# Fitting a nanobody to an acidic surface of a thiamine-binding domain protein

A surface rich in carboxylates poses a chemical problem: a binder must replace the water around each charge it buries, while also fitting the neutral and basic groups nearby. The site considered here, on a bacterial thiamine-binding protein domain-containing protein, spreads such a mixture across helices, strands and loops.

Target sequence: MSVLVEFAMFPTDKGESVSEYVSRIIKMFKESDIDCQLTPMGTIFEVDTIEEATNIINNAYKQLERDCNRVYTTIKMDIRKNKNNRMKQKIKSIEDKIGNVNG

Starting nanobody sequence: QVQLVESGGGLVQAGGSLRLSCAASGFTFSSSAMWWYRQAPGKEREWVAAIYKSDADKWYADSVKGRFTISRDNAKNTVYLQMNSLKPEDTAVYYCNVQKRGESGRAKAYWGQGTQVTVSA

Here is the predicted structure of the unmutated complex.
């Protein structure tokens, strides 16, 4: 089984500046050595089970819970039996384009 | 290959203290975030504390903040949970956890066997 997740999570009690709080979530992925893809609409990652997906989302919320009184989140899941590594294939294609832009 | 072994659990009276240890092997410990979770009978597993690669980057669930302290010793590949002012509500099996990218690029979670903590009134 694979679960491809796109989610957005940010505080609604911080006025105009939410980038710091989104950065905490990205740091969580980096500190866990988990591949993720940033999009204008959210963050994409892939896991084996829905339970692991919800655990990561909960860990992301814990990055905000300590000082955010209201948090908005959207979660999309594409759940497939017998499929693996869909995000990795998409990230690889994007990284190739981004690397060429820097060159 | 990744192995996590918790120890240090036991029976303690309310108000007491315990120190849990999690010995890690089979991955680069010093570059990995480490997490503590717990599961009480009949309840879902819940997050307790996290520590990133830097010992200064750590945080706690509200229910344990001020009572529990997470730390790491990279020389011993060990993460600790110092539990003070224990309450009966802290009774649970405590698990350490690492999440890492697998070879396929998917996130994978690794758990220890758990160590039982029982806090009597």
């Amino acid at each position: 089984m694979s679960v491809l997740v796109e989610f957005a999570m940010f505080p609604t009690d911080k006025g105009e500046s939410v980038s710091e709080y989104v950065s905490r979530i990205i740091k969580m992925f980096k500190e866990s050595d988990i591949d993720c893809q940033l999009t204008p609409m959210g963050t994409i990652f892939e896991v084996d089970t829905i339970e692991e997906a919800t655990n990561i989302i909960n860990n992301a919320y814990k990055q905000l819970e300590r000082d955010c009184n209201r948090v908005y989140t959207t979660i999309k899941m594409d759940i497939r039996k017998n499929k693996n590594n869909r995000m990795k294939q998409k990230i690889k294609s994007i990284e190739d384009k981004i690397g060429n832009v820097n060159g | 290959q990744v192995q996590l072994v918790e120890s240090g659990g036991g029976l303690v009276q309310a108000g007491g203290s315990l120190r849990l240890s999690c010995a890690a092997s089979g991955f680069t410990f010093s570059s990995s975030a480490m997490w503590w979770y717990r599961q009480a009978p009949g309840k879902e597993r819940e997050w307790v504390a996290a520590i990133y690669k830097s010992d200064a980057d750590k945080w706690y669930a509200d229910s344990v903040k001020g009572r529990f302290t997470i730390s790491r010793d990279n020389a011993k590949n060990t993460v600790y949970l110092q539990m003070n002012s224990l309450k009966p509500e802290d009774t649970a099996v405590y698990y350490c956890n690492v999440q890492k990218r697998g070879e396929s690029g998917r996130a994978k979670a690794y758990w220890g066997q758990g160590t039982q903590v029982t806090v009597s009134a």

Residues are numbered sequentially along each chain, not by an antibody scheme. All structures and binding effects described here are computed rather than measured.

## 1. Y52P

In our computational screen, Y52P is predicted to weaken binding sharply. In the starting design, this CDR2 tyrosine lies against target K27, M28 and E31 and hydrogen-bonds to Q63. The mutant cannot be placed reliably. Proline lacks tyrosine's reach and restricts the backbone, which may distort the loop.

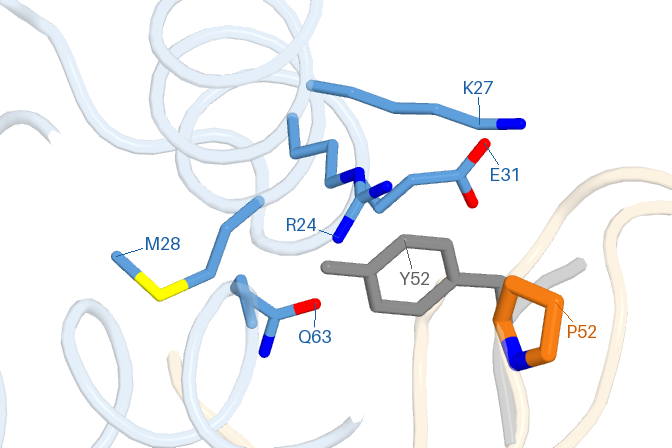
Y52P, overlaid on the earlier pose near target K27, M28, E31 and Q63, with the old side chain gray, the new one orange and target residues blue. Dashes in these pictures mark polar contacts in a single prediction; the discussion ignores those that don't recur across predictions.

## 2. A33L/Y52N

A33L/Y52N is flagged as probably binding much more loosely than the best design so far. A33 in CDR1 touches target E31 and shares a backbone hydrogen bond with it. Leucine may crowd this approach, while asparagine removes the ring at binder position 52. No dependable complex emerges, and neither mutation can be blamed alone.

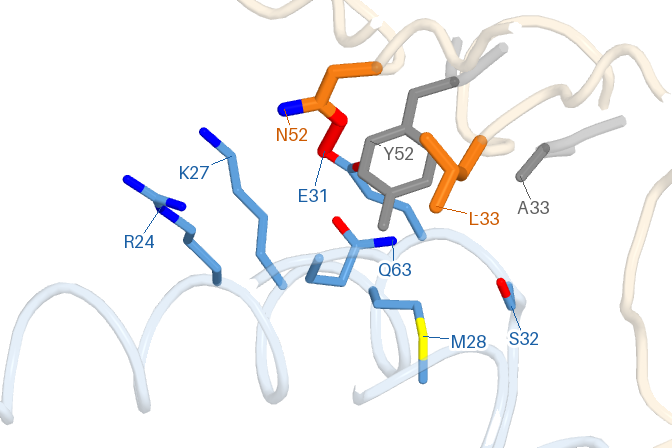
A33L/Y52N near target K27, M28, E31, S32 and Q63.

## 3. R101Y

What R101Y does to predicted binding is reduce it greatly. R101 in CDR3 forms salt bridges with target D33 and D35, plus a backbone hydrogen bond with D33. The mutant's binding geometry is uncertain, but losing a positive charge beside this acidic loop is a plausible cause.

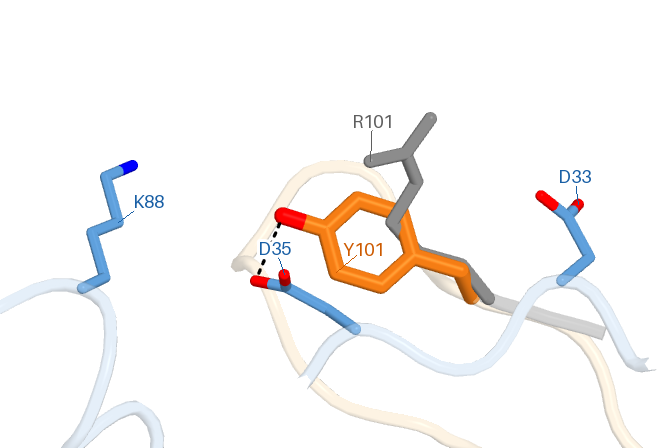
R101Y near target D33, D35 and K88.

## 4. D57W/G105R

For D57W/G105R, the computed binding outlook is strongly negative. D57 in CDR2 pairs with target K27, although it also sits near the like-charged E31. G105 in CDR3 only grazes target D35. Both replacements add bulk, one sacrificing a salt bridge and the other glycine's flexibility. The pair yields no trustworthy pose, and their effects cannot be separated.

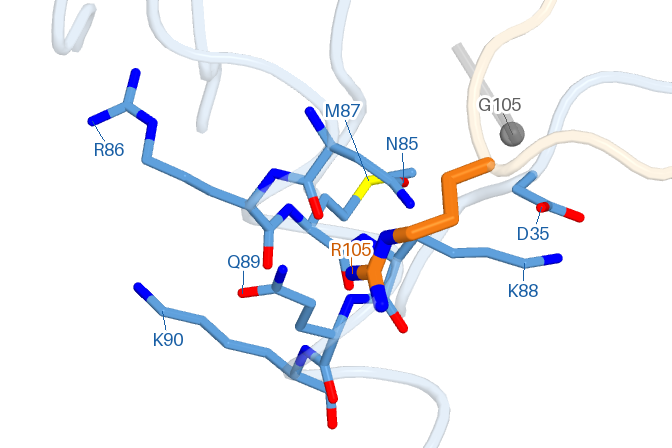
G105R, overlaid on the earlier pose near target D35, R86, K88 and K90.

## 5. Y52L/R106Q

In the presence of Y52L/R106Q, modelled binding appears greatly diminished. R106 in CDR3 lies along target E46, V47, D48 and N84, forming a salt bridge with D48. Glutamine cannot supply that charge, and leucine cannot reproduce the tyrosine's hydrogen bond to target Q63. Either loss could matter, but the mutant's placement is too uncertain to tell.

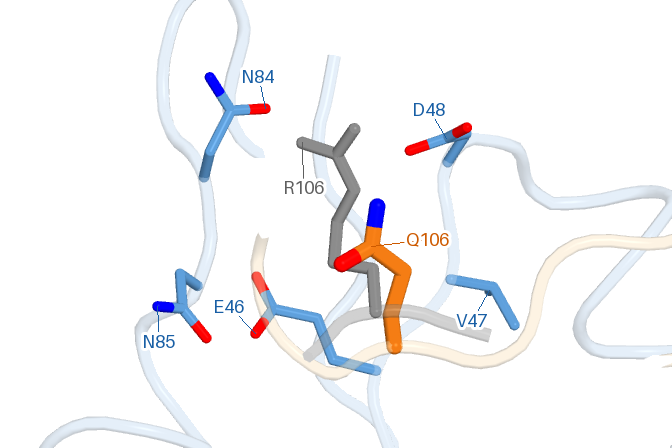
R106Q, overlaid on the earlier pose near target E46, V47, D48 and N84.

## 6. Y52D/R101K

Y52D/R101K is predicted to strengthen binding. Binder D52 gives up the tyrosine's contacts with target M28, E31 and Q63 but forms a salt bridge with K27, despite the nearby negative charge of E31. Binder K101 keeps the bridge to target D35 and loses both links to D33.

Elsewhere, binder D57 trades target K27 for R66 and escapes the repulsion of E31. Binder Y37 gains a hydrogen bond to target N58, and binder W59 gains one to the backbone of target K62, while A33 in CDR1 loses its packing against target E31. The rearranged charge pairs may explain the gain, though neither mutation is tested alone. Both are carried forward.

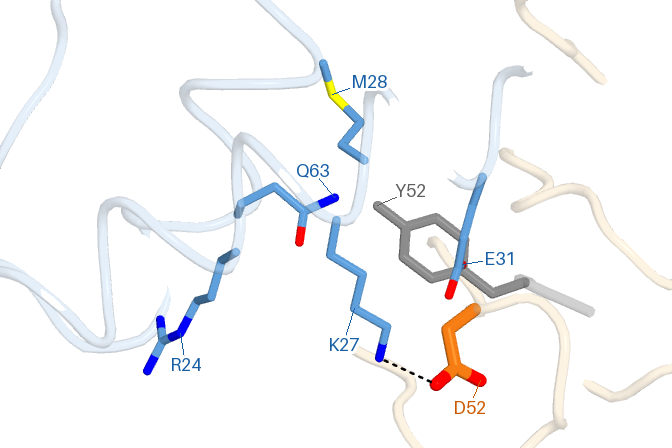
Y52D near target K27, M28, E31 and Q63.

## 7. A33P

A33P is flagged as probably binding more tightly than the best design so far. Proline rests against target E31, replacing alanine's backbone hydrogen bond to that residue. Binder K108 gains salt bridges with target D48 and E52, and binder Q99 shifts its packing from target N59 to I34. Binder K53 loses a backbone hydrogen bond to target E31. The ring may hold CDR1 in a shape that repays these losses, and A33P is kept.

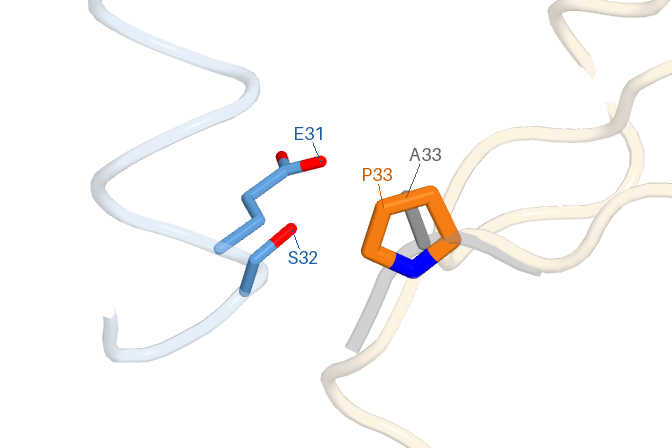
A33P near target E31 and S32.

## 8. P33Q

The predicted effect of P33Q is a large reduction in binding. Glutamine touches target M28 and E31 and hydrogen-bonds to E31 through both backbone and side chain. However, hydrogen bonds disappear between binder W35 and target N59, and between binder Y37 and target N55 and N58. The local gains seem to come at the expense of the fit along that helix.

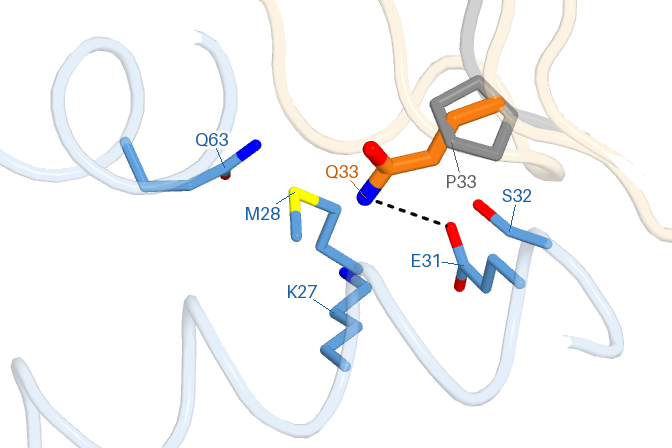
P33Q near target K27, M28, E31 and S32.

## 9. P33N

The computed outlook for P33N is strongly negative. Asparagine exchanges proline's packing on target E31 for a hydrogen bond. That alone hardly explains so large a drop, but together with glutamine it suggests that compact shape matters more here than added polar contacts.

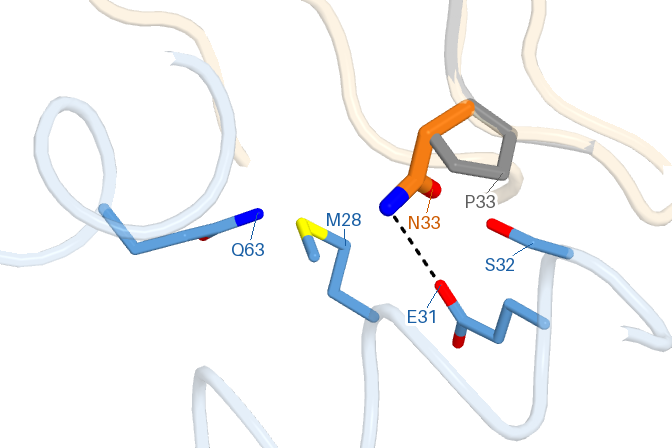
P33N near target M28, E31, S32 and Q63.

## 10. S31T

With S31T, modelled binding appears unaffected. Serine and threonine at this CDR1 position both merely brush target E31, so the extra methyl group probably has little to engage. The mutation is not kept.

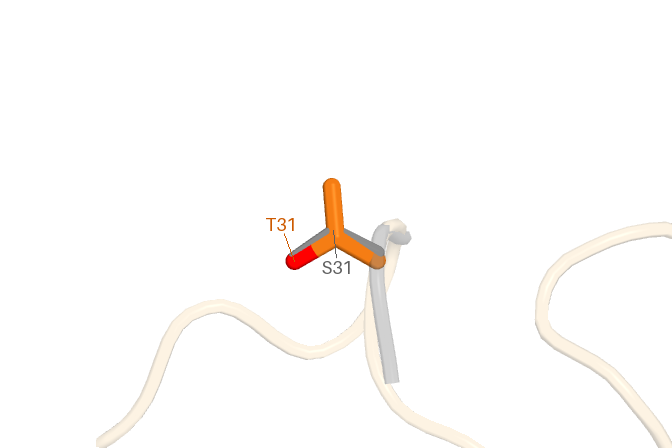
S31T, with no target residue close enough to be drawn.

## 11. R106K/K108R

In our computational screen, R106K/K108R is predicted to leave binding about the same. Binder K106 retains the salt bridge to target D48 and adds hydrogen bonds to target N84 and the M1 backbone, while losing contact with S2. Binder R108 bridges target D48 and E52 just as lysine does. Conserving both charges seems sufficient, and the best design so far stays unchanged.

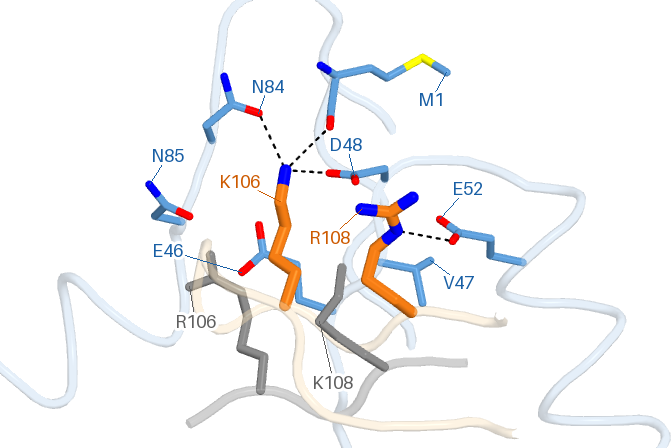
R106K/K108R near target M1, E46, V47, D48, E52 and N84.

## 12. N97F

N97F is flagged as probably binding far more loosely than the best design so far. N97, at the base of CDR3, hydrogen-bonds to target N59. Phenylalanine cannot make that bond and may be too bulky for the space, although no reliable complex is available to show a clash.

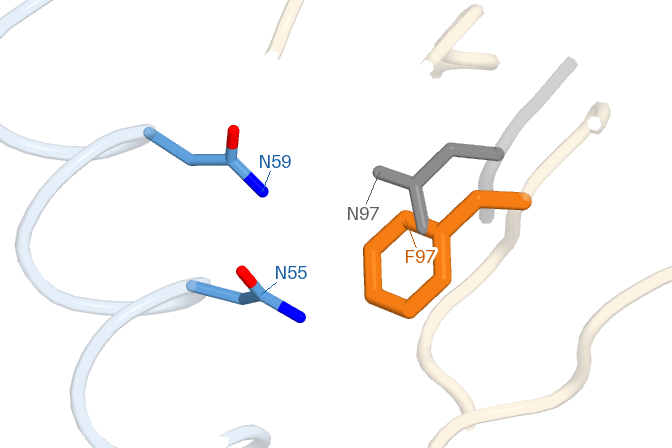
N97F near target N55 and N59.

## 13. K108Y

What K108Y does to predicted binding is lower it substantially. Tyrosine lies against target D48 and E52 and hydrogen-bonds to D48, but both of lysine's salt bridges vanish. Binder A109 also loses its backbone hydrogen bond to target E52. New salt bridges from binder K53 to target E31 and from binder R106 to target E46 do not compensate, suggesting that this acidic pair needs a cation.

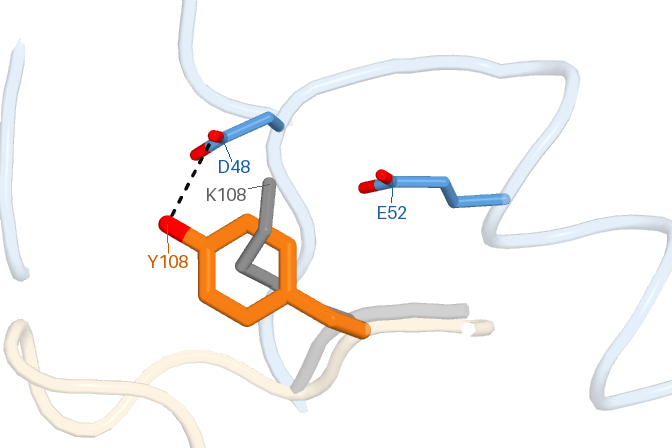
K108Y near target D48 and E52.

## 14. S31N/E103P

For S31N/E103P, the computed binding outlook is neutral. Binder N31, like serine, scarcely reaches target E31, and neither glutamate nor proline at CDR3 position 103 makes a lasting target contact. Both positions appear peripheral, and neither mutation is kept.

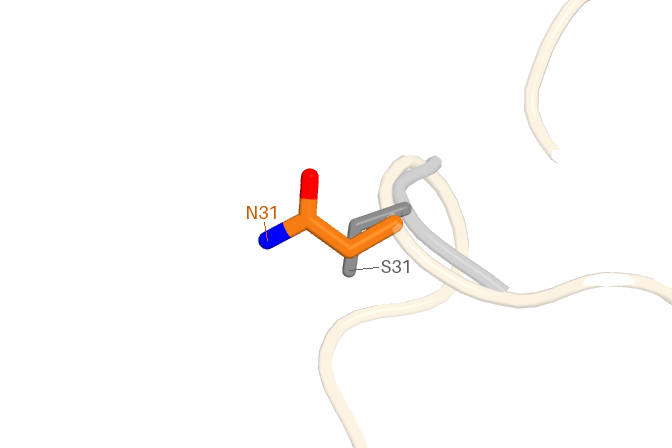
S31N, with no target residue near enough to be shown.

## 15. A107S

In the presence of A107S, modelled binding appears much weaker. A107 in CDR3 sits against target I34 and forms a backbone-to-backbone hydrogen bond with target E46. The mutant has no well-defined pose. A hydroxyl may be costly to bury beside isoleucine, or may disturb the backbone pairing.

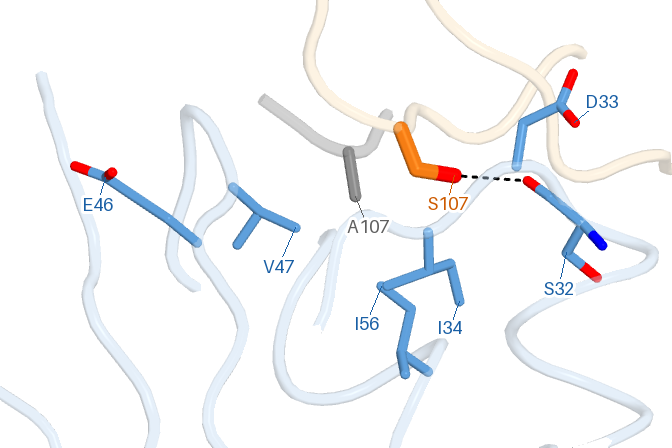
A107S near target I34, E46, V47 and I56.

## 16. R106K

R106K alone is predicted to leave binding essentially unchanged. Lysine keeps the salt bridge with target D48 and the packing along E46 and V47. Its added hydrogen bonds to target N84 and the M1 backbone bring no evident benefit, perhaps because they only replace bonds to water. Arginine is retained.

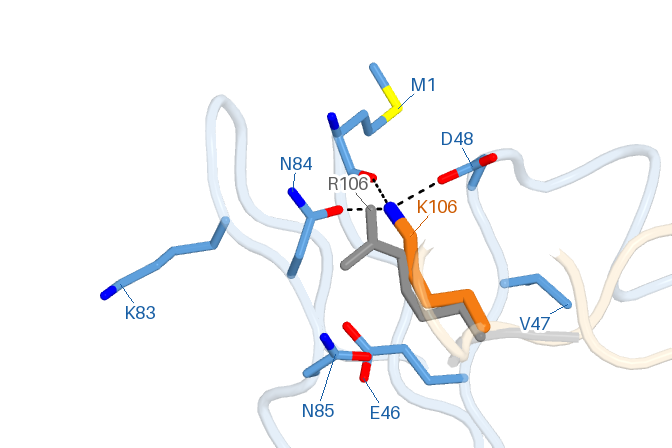
R106K near target M1, E46, V47, D48 and N84.

## 17. A109R

A109R is flagged as probably binding much more loosely than the best design so far. A109 in CDR3 touches target N55, and its backbone hydrogen-bonds to target E52. The mutant cannot be positioned with confidence. Arginine may be too large for this close approach, even with an acid nearby.

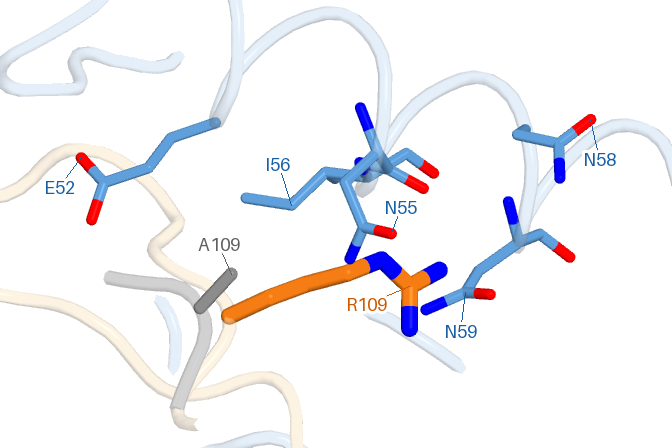
A109R, overlaid on the earlier pose near target E52, N55, I56 and N59.

## The final design and what the target favors

The best design overall is A33P/Y52D/R101K, which is predicted to bind far better than the starting nanobody.

Final sequence: QVQLVESGGGLVQAGGSLRLSCAASGFTFSSSPMWWYRQAPGKEREWVAAIDKSDADKWYADSVKGRFTISRDNAKNTVYLQMNSLKPEDTAVYYCNVQKKGESGRAKAYWGQGTQVTVSA

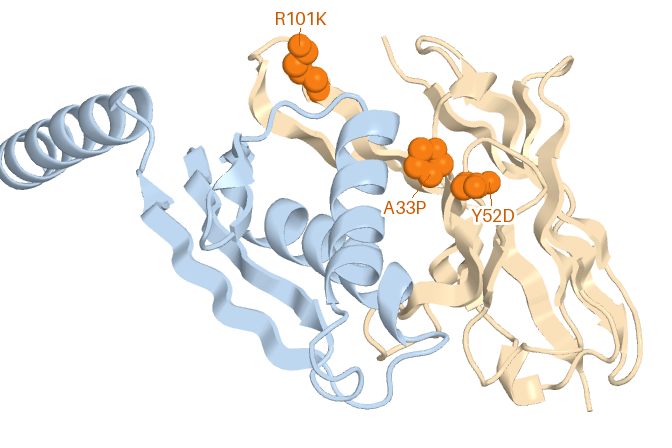
The final complex, with the target pale blue, the binder pale orange and the side chains changed by A33P/Y52D/R101K as orange spheres.

The predictions favor positive charges in CDR3: binder position 101 facing target D35, 106 facing D48, and 108 facing D48 and E52. Lysine or arginine can make these pairs, whereas every mutant that removes one of the charges fares much worse. In CDR2, the favored design has aspartates at 52 and 57, paired with target K27 and R66.

In the model, binder W35, Y37, N97 and Q99 all hydrogen-bond to target N59, with Y37 also reaching target N55 and N58. Binder W47, W59 and W111 add aromatic packing, the first two against target K62 and the last against N55. Of these binder residues, only N97 is tested by mutation, and its small amide is preferred to a phenyl ring.

At close approaches, the predictions favor compact, nonpolar side chains: proline at binder position 33 and alanine at 107 and 109. Binder positions 31 and 103 tolerate the substitutions tried. The changes to avoid are neutralizing the CDR3 charges that meet target acids and adding bulk or polarity at the close approaches, even where doing so offers another hydrogen bond.